Scientist: The site on SlyX protein runs along a helix, where leucines and valines lie among glutamines and acidic residues. How does a binder cover the greasy side chains while accommodating their polar neighbours?

The target is: MDERLTKIETKIALSEDLLEELNLAVYRQQQQLDRLQQQVLELARQLAGGSPADRPRDLRDEIPPHY

The starting minibinder, 78 residues long, is: MTRLQRLIHRIRRATRRNIRQAGRLLTILAALARPPARRGAPGALQRAIRRVGRQAYALYAGPFPRFLRIVERWLREN

In silico complex, binder last:
Amino acid sequence: MDERLTKIETKIALSEDLLEELNLAVYRQQQQLDRLQQQVLELARQLAGGSPADRPRDLRDEIPPHY
Amino acid sequence: MTRLQRLIHRIRRATRRNIRQAGRLLTILAALARPPARRGAPGALQRAIRRVGRQAYALYAGPFPRFLRIVERWLREN
Repeated sequence: MDERLTKIETKIALSEDLLEELNLAVYRQQQQLDRLQQQVLELARQLAGGSPADRPRDLRDEIPPHY
Repeated sequence: MTRLQRLIHRIRRATRRNIRQAGRLLTILAALARPPARRGAPGALQRAIRRVGRQAYALYAGPFPRFLRIVERWLREN
């Protein structure tokens, strides 16, 4: 008899937990998106600066700099 | 409005905002990848543009639409 009510209460609690988990996932993805935005702005700056793209960024020609 | 409904609406708003931002980044990246803007760029810069584009597209085409569908289904049912 109370088994049905218990299942409903469990489903509601799980829904809340799932939504909080989804909220955290959306927030984490927003942070990743902000990081990508900074990378895009830097790439745009390098291209718009003309021949800075011809200059090695860290003076190590044509190789990816070892950071 | 209940606490759960407020949370769901917050998630929907944040997801929609993220979709718009990802779309704007993809537009910019497409412009950076076109030959006039990309011509003369070092190979490392060209590869970085493509890498960032793949990452932005993965977000745009994967988790954000799924999040929105989950939330909108829940609102329909509750």

Colleague: It lays two helices, joined by a loop, along the site. Each candidate is compared with the baseline, the best design so far. All the structures and binding effects here are computed, and none is measured.

Scientist: In helix 1, binder Q21 touches target L33 and hydrogen-bonds to D34 and Q37. Does Q21F hurt binding?

Colleague: Yes, it is predicted to hurt, so Q21 stays. The ring meets target L33 and Q37, plus I63 and H66 in the target's tail, but those contacts probably cannot repay the lost hydrogen bonds.

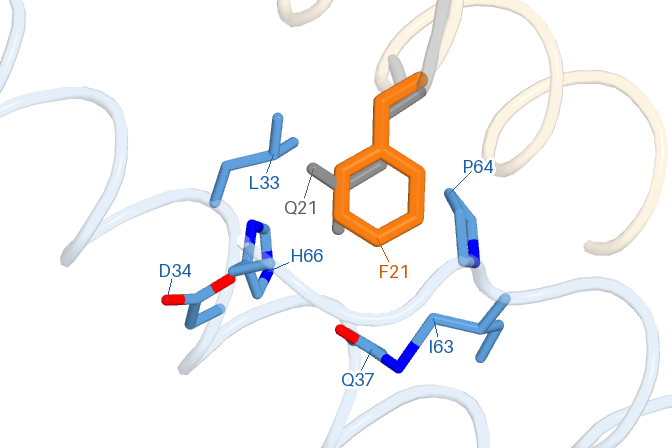
Q21F, with the old side chain gray, the new one orange, and target residues including L33, D34 and Q37 blue. Only one of the repeated predictions is pictured each time, with dashes for its possible hydrogen bonds; the text goes by what most predictions agree on, which may be fewer bonds.

Scientist: Binder L25, a turn along, lies against target L33, L36, Q37 and V40. How does L25P stack up against the baseline?

Colleague: Far behind in predicted binding, and it is dropped. No reliable bound arrangement emerges. Proline lacks a backbone amide hydrogen, so it probably disrupts helix 1 while also removing a central hydrophobic contact.

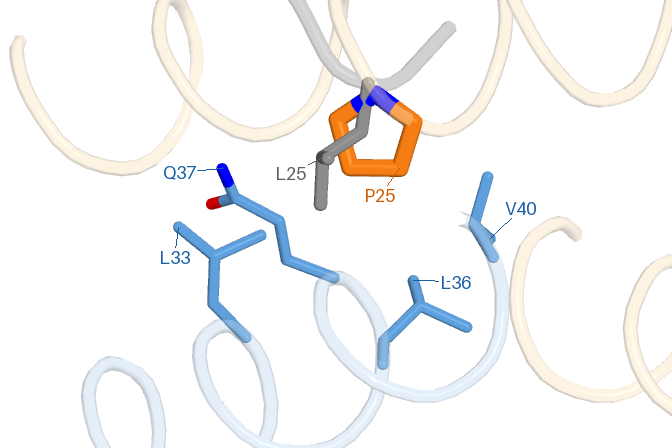
L25P beside target L33, L36, Q37 and V40.

Scientist: In helix 2, binder V71 only grazes target L22. Is V71F a neutral change?

Colleague: No, it is predicted to be detrimental, so valine stays. The ring reaches target L19, but binder L59 loses target Q29 and binder F67 loses target A25. The extra bulk may nudge helix 2 out of place.

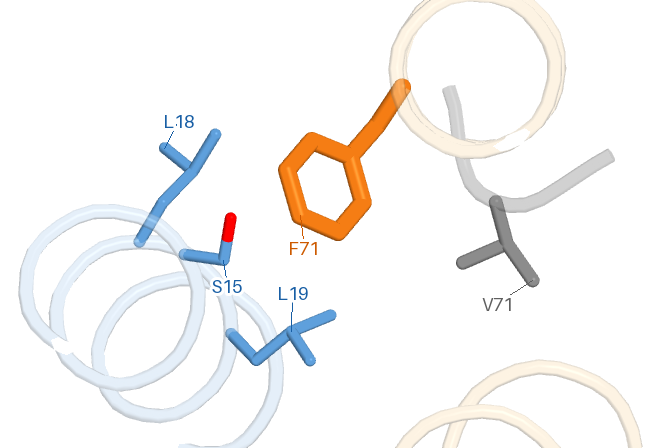
V71F beside target S15, L18 and L19.

Scientist: Nearby, binder F67 covers target L22, A25, V26 and Q29. Does F67N bring about stronger binding?

Colleague: Yes, stronger binding is predicted, and this becomes the baseline. Asparagine still touches target L22 and hydrogen-bonds to Q29, although binder L59 loses that glutamine. This partly polar patch may accommodate a smaller side chain more easily than a rigid ring.

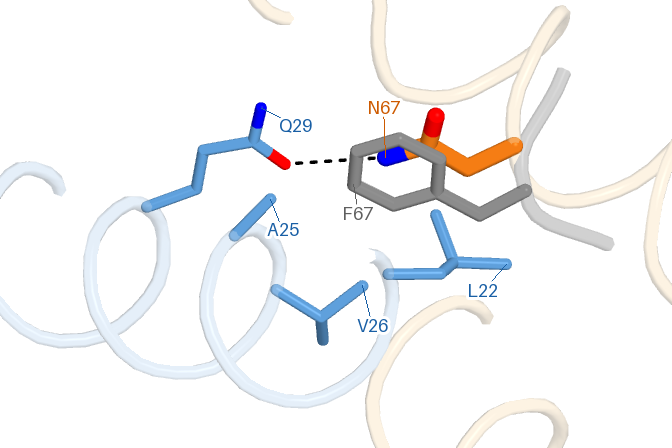
F67N beside target L22, A25, V26 and Q29.

Scientist: In helix 1, binder R3 forms salt bridges with target E16 and E20, and binder A22 brushes target L33. In helix 2, L59 contacts target Q32 and L33. Does R3N/A22I/L59T hurt binding?

Colleague: Yes, predicted binding falls sharply, and the baseline stands. Binder I22 and Y60 gain contact with target L33, but N3 has no lasting partner, T59 hardly reaches target Q32, and binder Q21 loses its bond to target D34. Lost charge pairing and hydrophobic cover are plausible causes, though the changes cannot be judged separately.

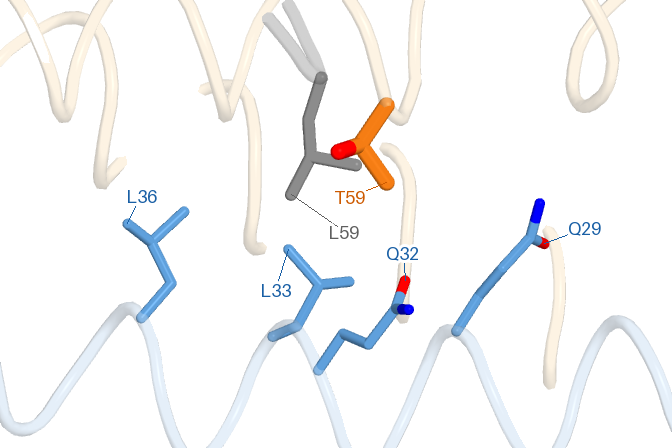
L59T beside target Q29, Q32, L33 and L36.

Scientist: Binder N67 touches target L22 and bonds to Q29. How does N67M compare with the baseline?

Colleague: Roughly level in the predictions, so N67 remains. Methionine rests against target L22 and A25 without the hydrogen bond. That bond therefore looks replaceable, and what asparagine and methionine share may simply be the absence of a bulky ring.

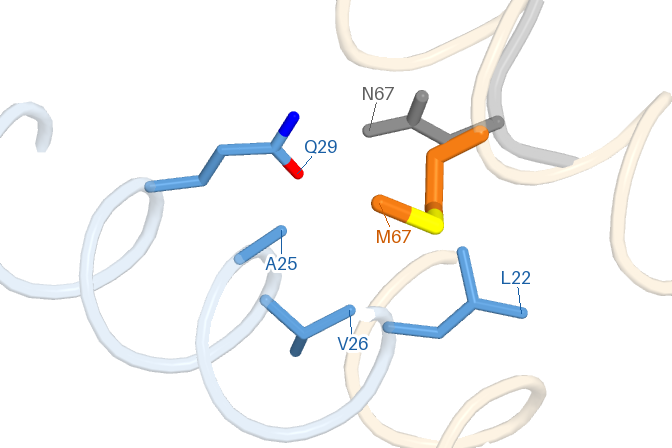
N67M beside target L22, A25, V26 and Q29.

Scientist: In helix 1, binder N18 hydrogen-bonds to the backbone of target V26 and touches Q30 and L33. Is N18Q neutral for binding?

Colleague: No, it is predicted to be beneficial, and it joins the baseline. Glutamine keeps the backbone bond and the L33 contact, and adds a hydrogen bond to target Q30. Binder Q21 now bonds to Q30 too, while binder L25 loses target L36. The extra methylene probably gives the amide the reach to link these polar groups.

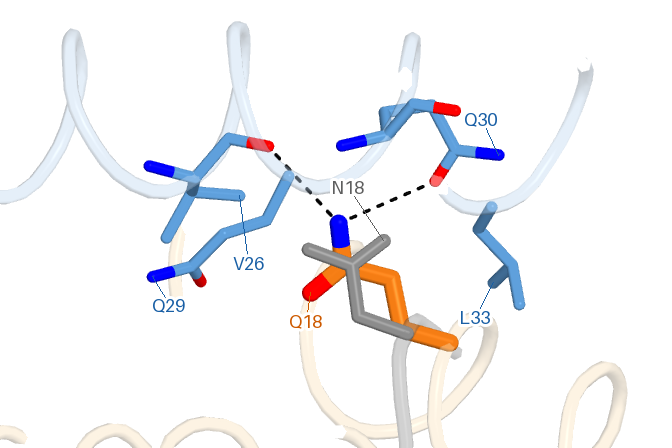
N18Q beside target V26, Q29, Q30 and L33.

Scientist: Binder I8 in helix 1 touches target L19, P36 in the loop has no stable contact, and A56 in helix 2 skims target L36. Does I8A/P36A/A56V strengthen binding?

Colleague: Yes, modelled binding is stronger, and all three changes carry forward. A8 still touches target L19, V56 settles against target L36, and A36 stays free. Binder I70 and V71 gain target L18 and L22 respectively, and binder W74 hydrogen-bonds to target S15, though binder F64 loses target Q29. Trimming one side chain and enlarging another may seat the helices better, but no single change can take the credit.

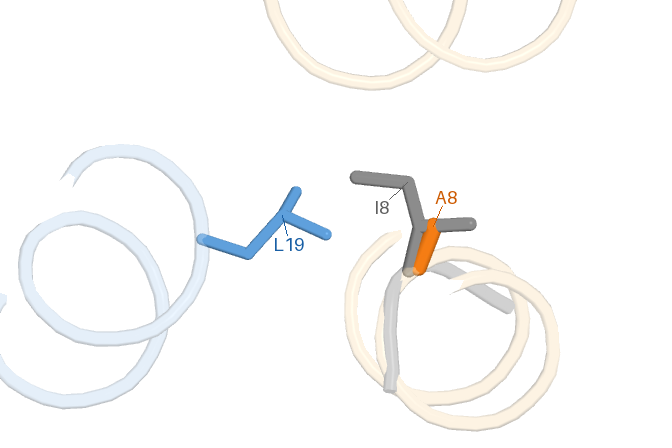
I8A beside target L19.

Scientist: Binder Q18 bonds to target Q30 and the V26 backbone, and touches L33. Does Q18Y hurt binding?

Colleague: Yes, it is expected to, so Q18 stays. Tyrosine leans on target V26 and Q30 but makes neither hydrogen bond, and binder Q21 also loses its bond to Q30. New contacts along helix 2 apparently fail to make up for that polar network.

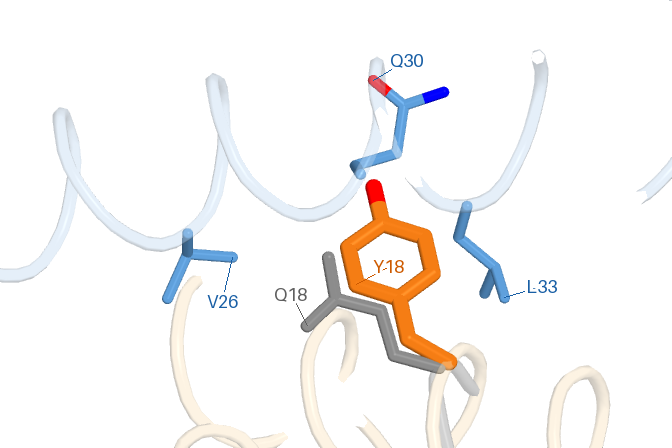
Q18Y beside target V26, Q30 and L33.

Scientist: Binder R39, in the loop, has no lasting target contact. How does R39D stack up?

Colleague: About level in computed binding, so it is not adopted. Aspartate finds no partner either, although binder A36 now touches target L47. The reversed charge is probably too far from the target to matter.

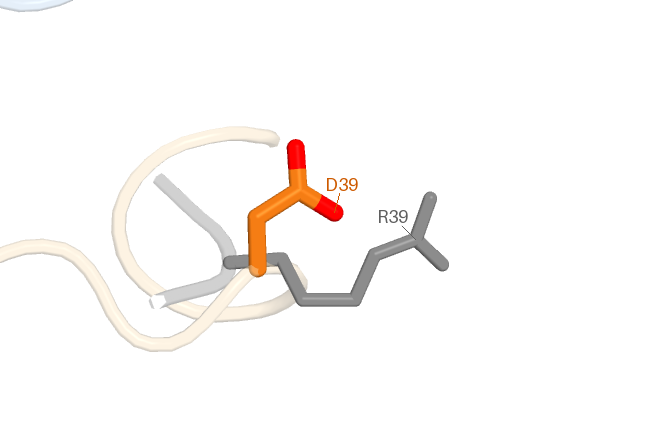
R39D, with no target residue close enough to be drawn.

Scientist: Binder I28, in helix 1, sits against target V40. Is I28V a neutral change?

Colleague: Yes, it is predicted to be neutral, and I28 stays. Valine still reaches target V40, which suggests that isoleucine's extra carbon adds little.

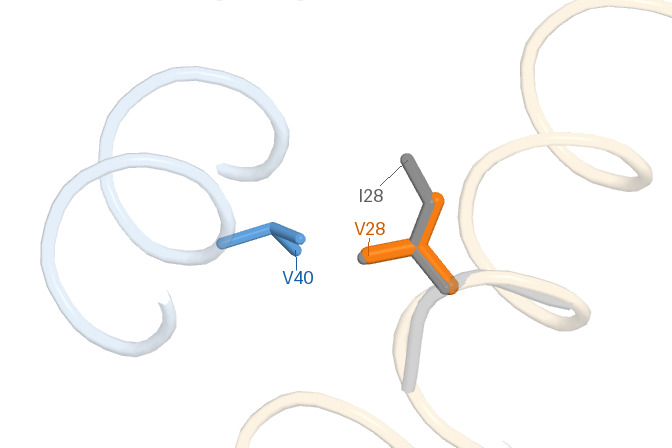
I28V beside target V40.

Scientist: Near the end of that helix, binder L32 meets target L43, A44 and L47. Does L32M give stronger binding?

Colleague: No, predicted binding matches the baseline, which keeps L32. Methionine covers the same residues, so either hydrophobic side chain seems to serve.

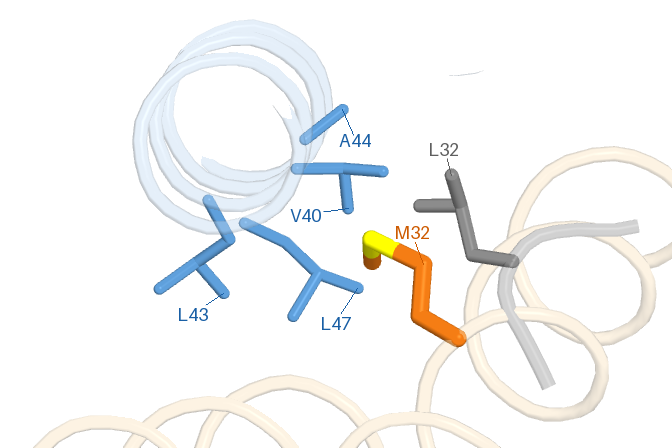
L32M beside target V40, L43, A44 and L47.

Scientist: Early in helix 1, binder L7 contacts target L19 and N23. Does L7F hurt binding?

Colleague: No, modelled binding is essentially unchanged, and leucine is retained. Phenylalanine keeps both contacts and adds target E20, while binder W74 gains target L18. A ring laid against a charged side chain may offer little hydrophobic benefit.

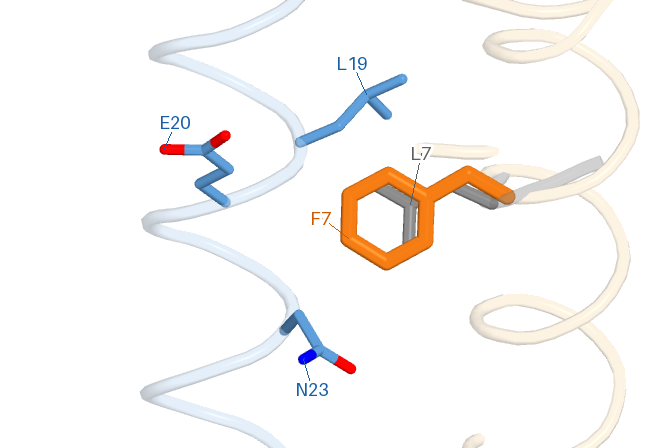
L7F beside target L19, E20 and N23.

Scientist: Binder A37, in the loop, just brushes target L47. Where does the A37R candidate stand against the baseline?

Colleague: Roughly even in the predictions, so A37 stays. Arginine makes no persistent contact and probably faces solvent, while binder A36 picks up target L47.

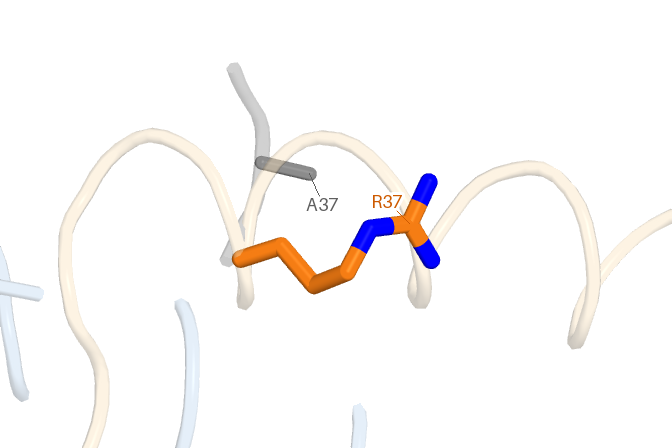
A37R, with no target residue near enough to be shown.

Scientist: Binder A14, in helix 1, scarcely reaches target V26. Is A14S neutral as far as binding goes?

Colleague: Yes, the computed effect is neutral, and the baseline holds. Serine makes the same glancing contact, so there seems to be room for a hydroxyl but no reward for it.

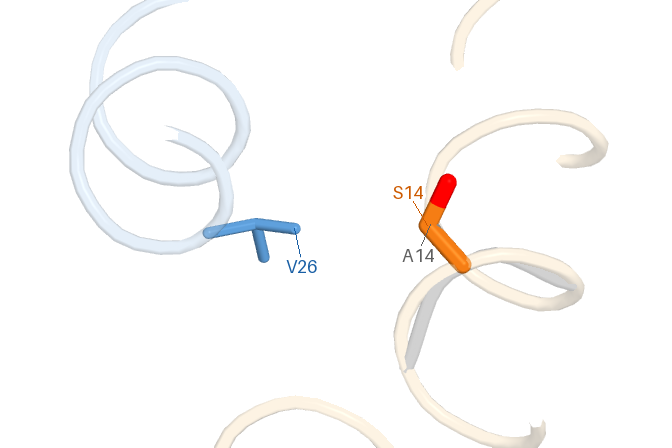
A14S beside target V26.

Scientist: Binder I28 touches target V40, binder R39 has no regular partner, and F64 in helix 2 touches target L33. Does I28L/R39K/F64I bring about stronger binding?

Colleague: No, it is predicted to match the baseline and is not kept. L28 and I64 preserve those contacts, and K39 remains free. Each change conserves hydrophobicity or charge, which probably explains the tie.

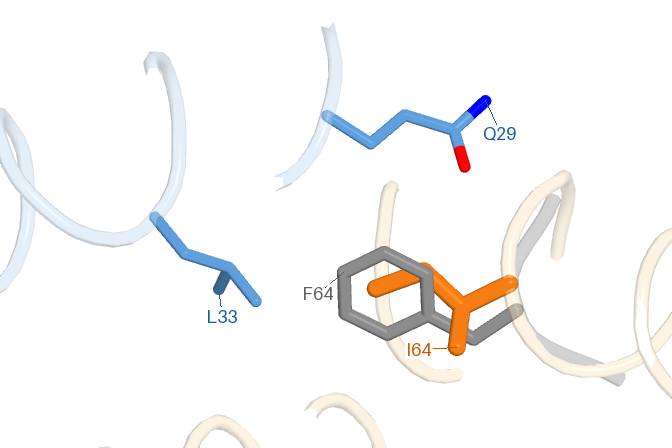
F64I beside target Q29 and L33.

Scientist: Which design ranks best overall?

Colleague: The one carrying I8A/N18Q/P36A/A56V/F67N. Its predicted binding is far better than that of the start, and its interface is modelled with confidence.

Its sequence is: MTRLQRLAHRIRRATRRQIRQAGRLLTILAALARPAARRGAPGALQRAIRRVGRQVYALYAGPFPRNLRIVERWLREN

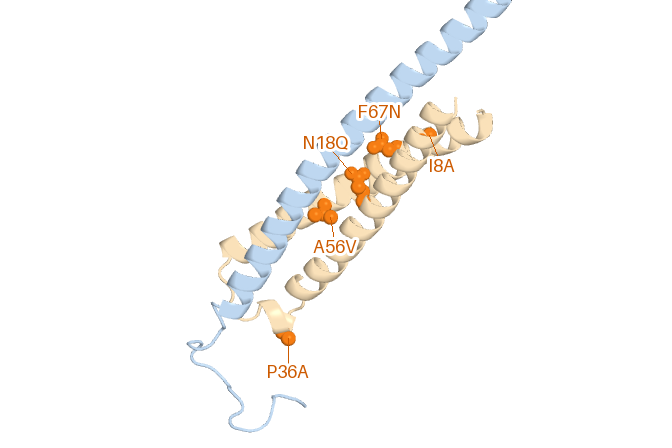
The final complex, with the target pale blue, the binder pale orange, and side chains that differ from the start as orange spheres.

Scientist: What does this target want from a binder, then?

Colleague: The predictions favor long hydrophobic coverage with hydrogen bonds in the middle. At one end, binder L4, L7, A8, I11, I70, V71 and W74 gather around target L18, L19 and L22, with binder R3 paired to target E16. Further along, binder V56, L59 and F64 cover target L33 and L36, and binder L25, I28, L29, L32, L45, I49 and V52 cover target V40, L43 and L47. Similar hydrophobic side chains are tolerated at binder positions 7, 28 and 32.

In the middle, they favor glutamines at binder positions 18 and 21, which between them bond to target Q30, D34, Q37 and the V26 backbone. Position 67 accepts asparagine or methionine.

They disfavor the aromatic rings tried at binder positions 18, 21, 67 and 71, proline at 25, and the combination R3N/A22I/L59T. Changing the loop's charge at 37 or 39 brings no predicted gain.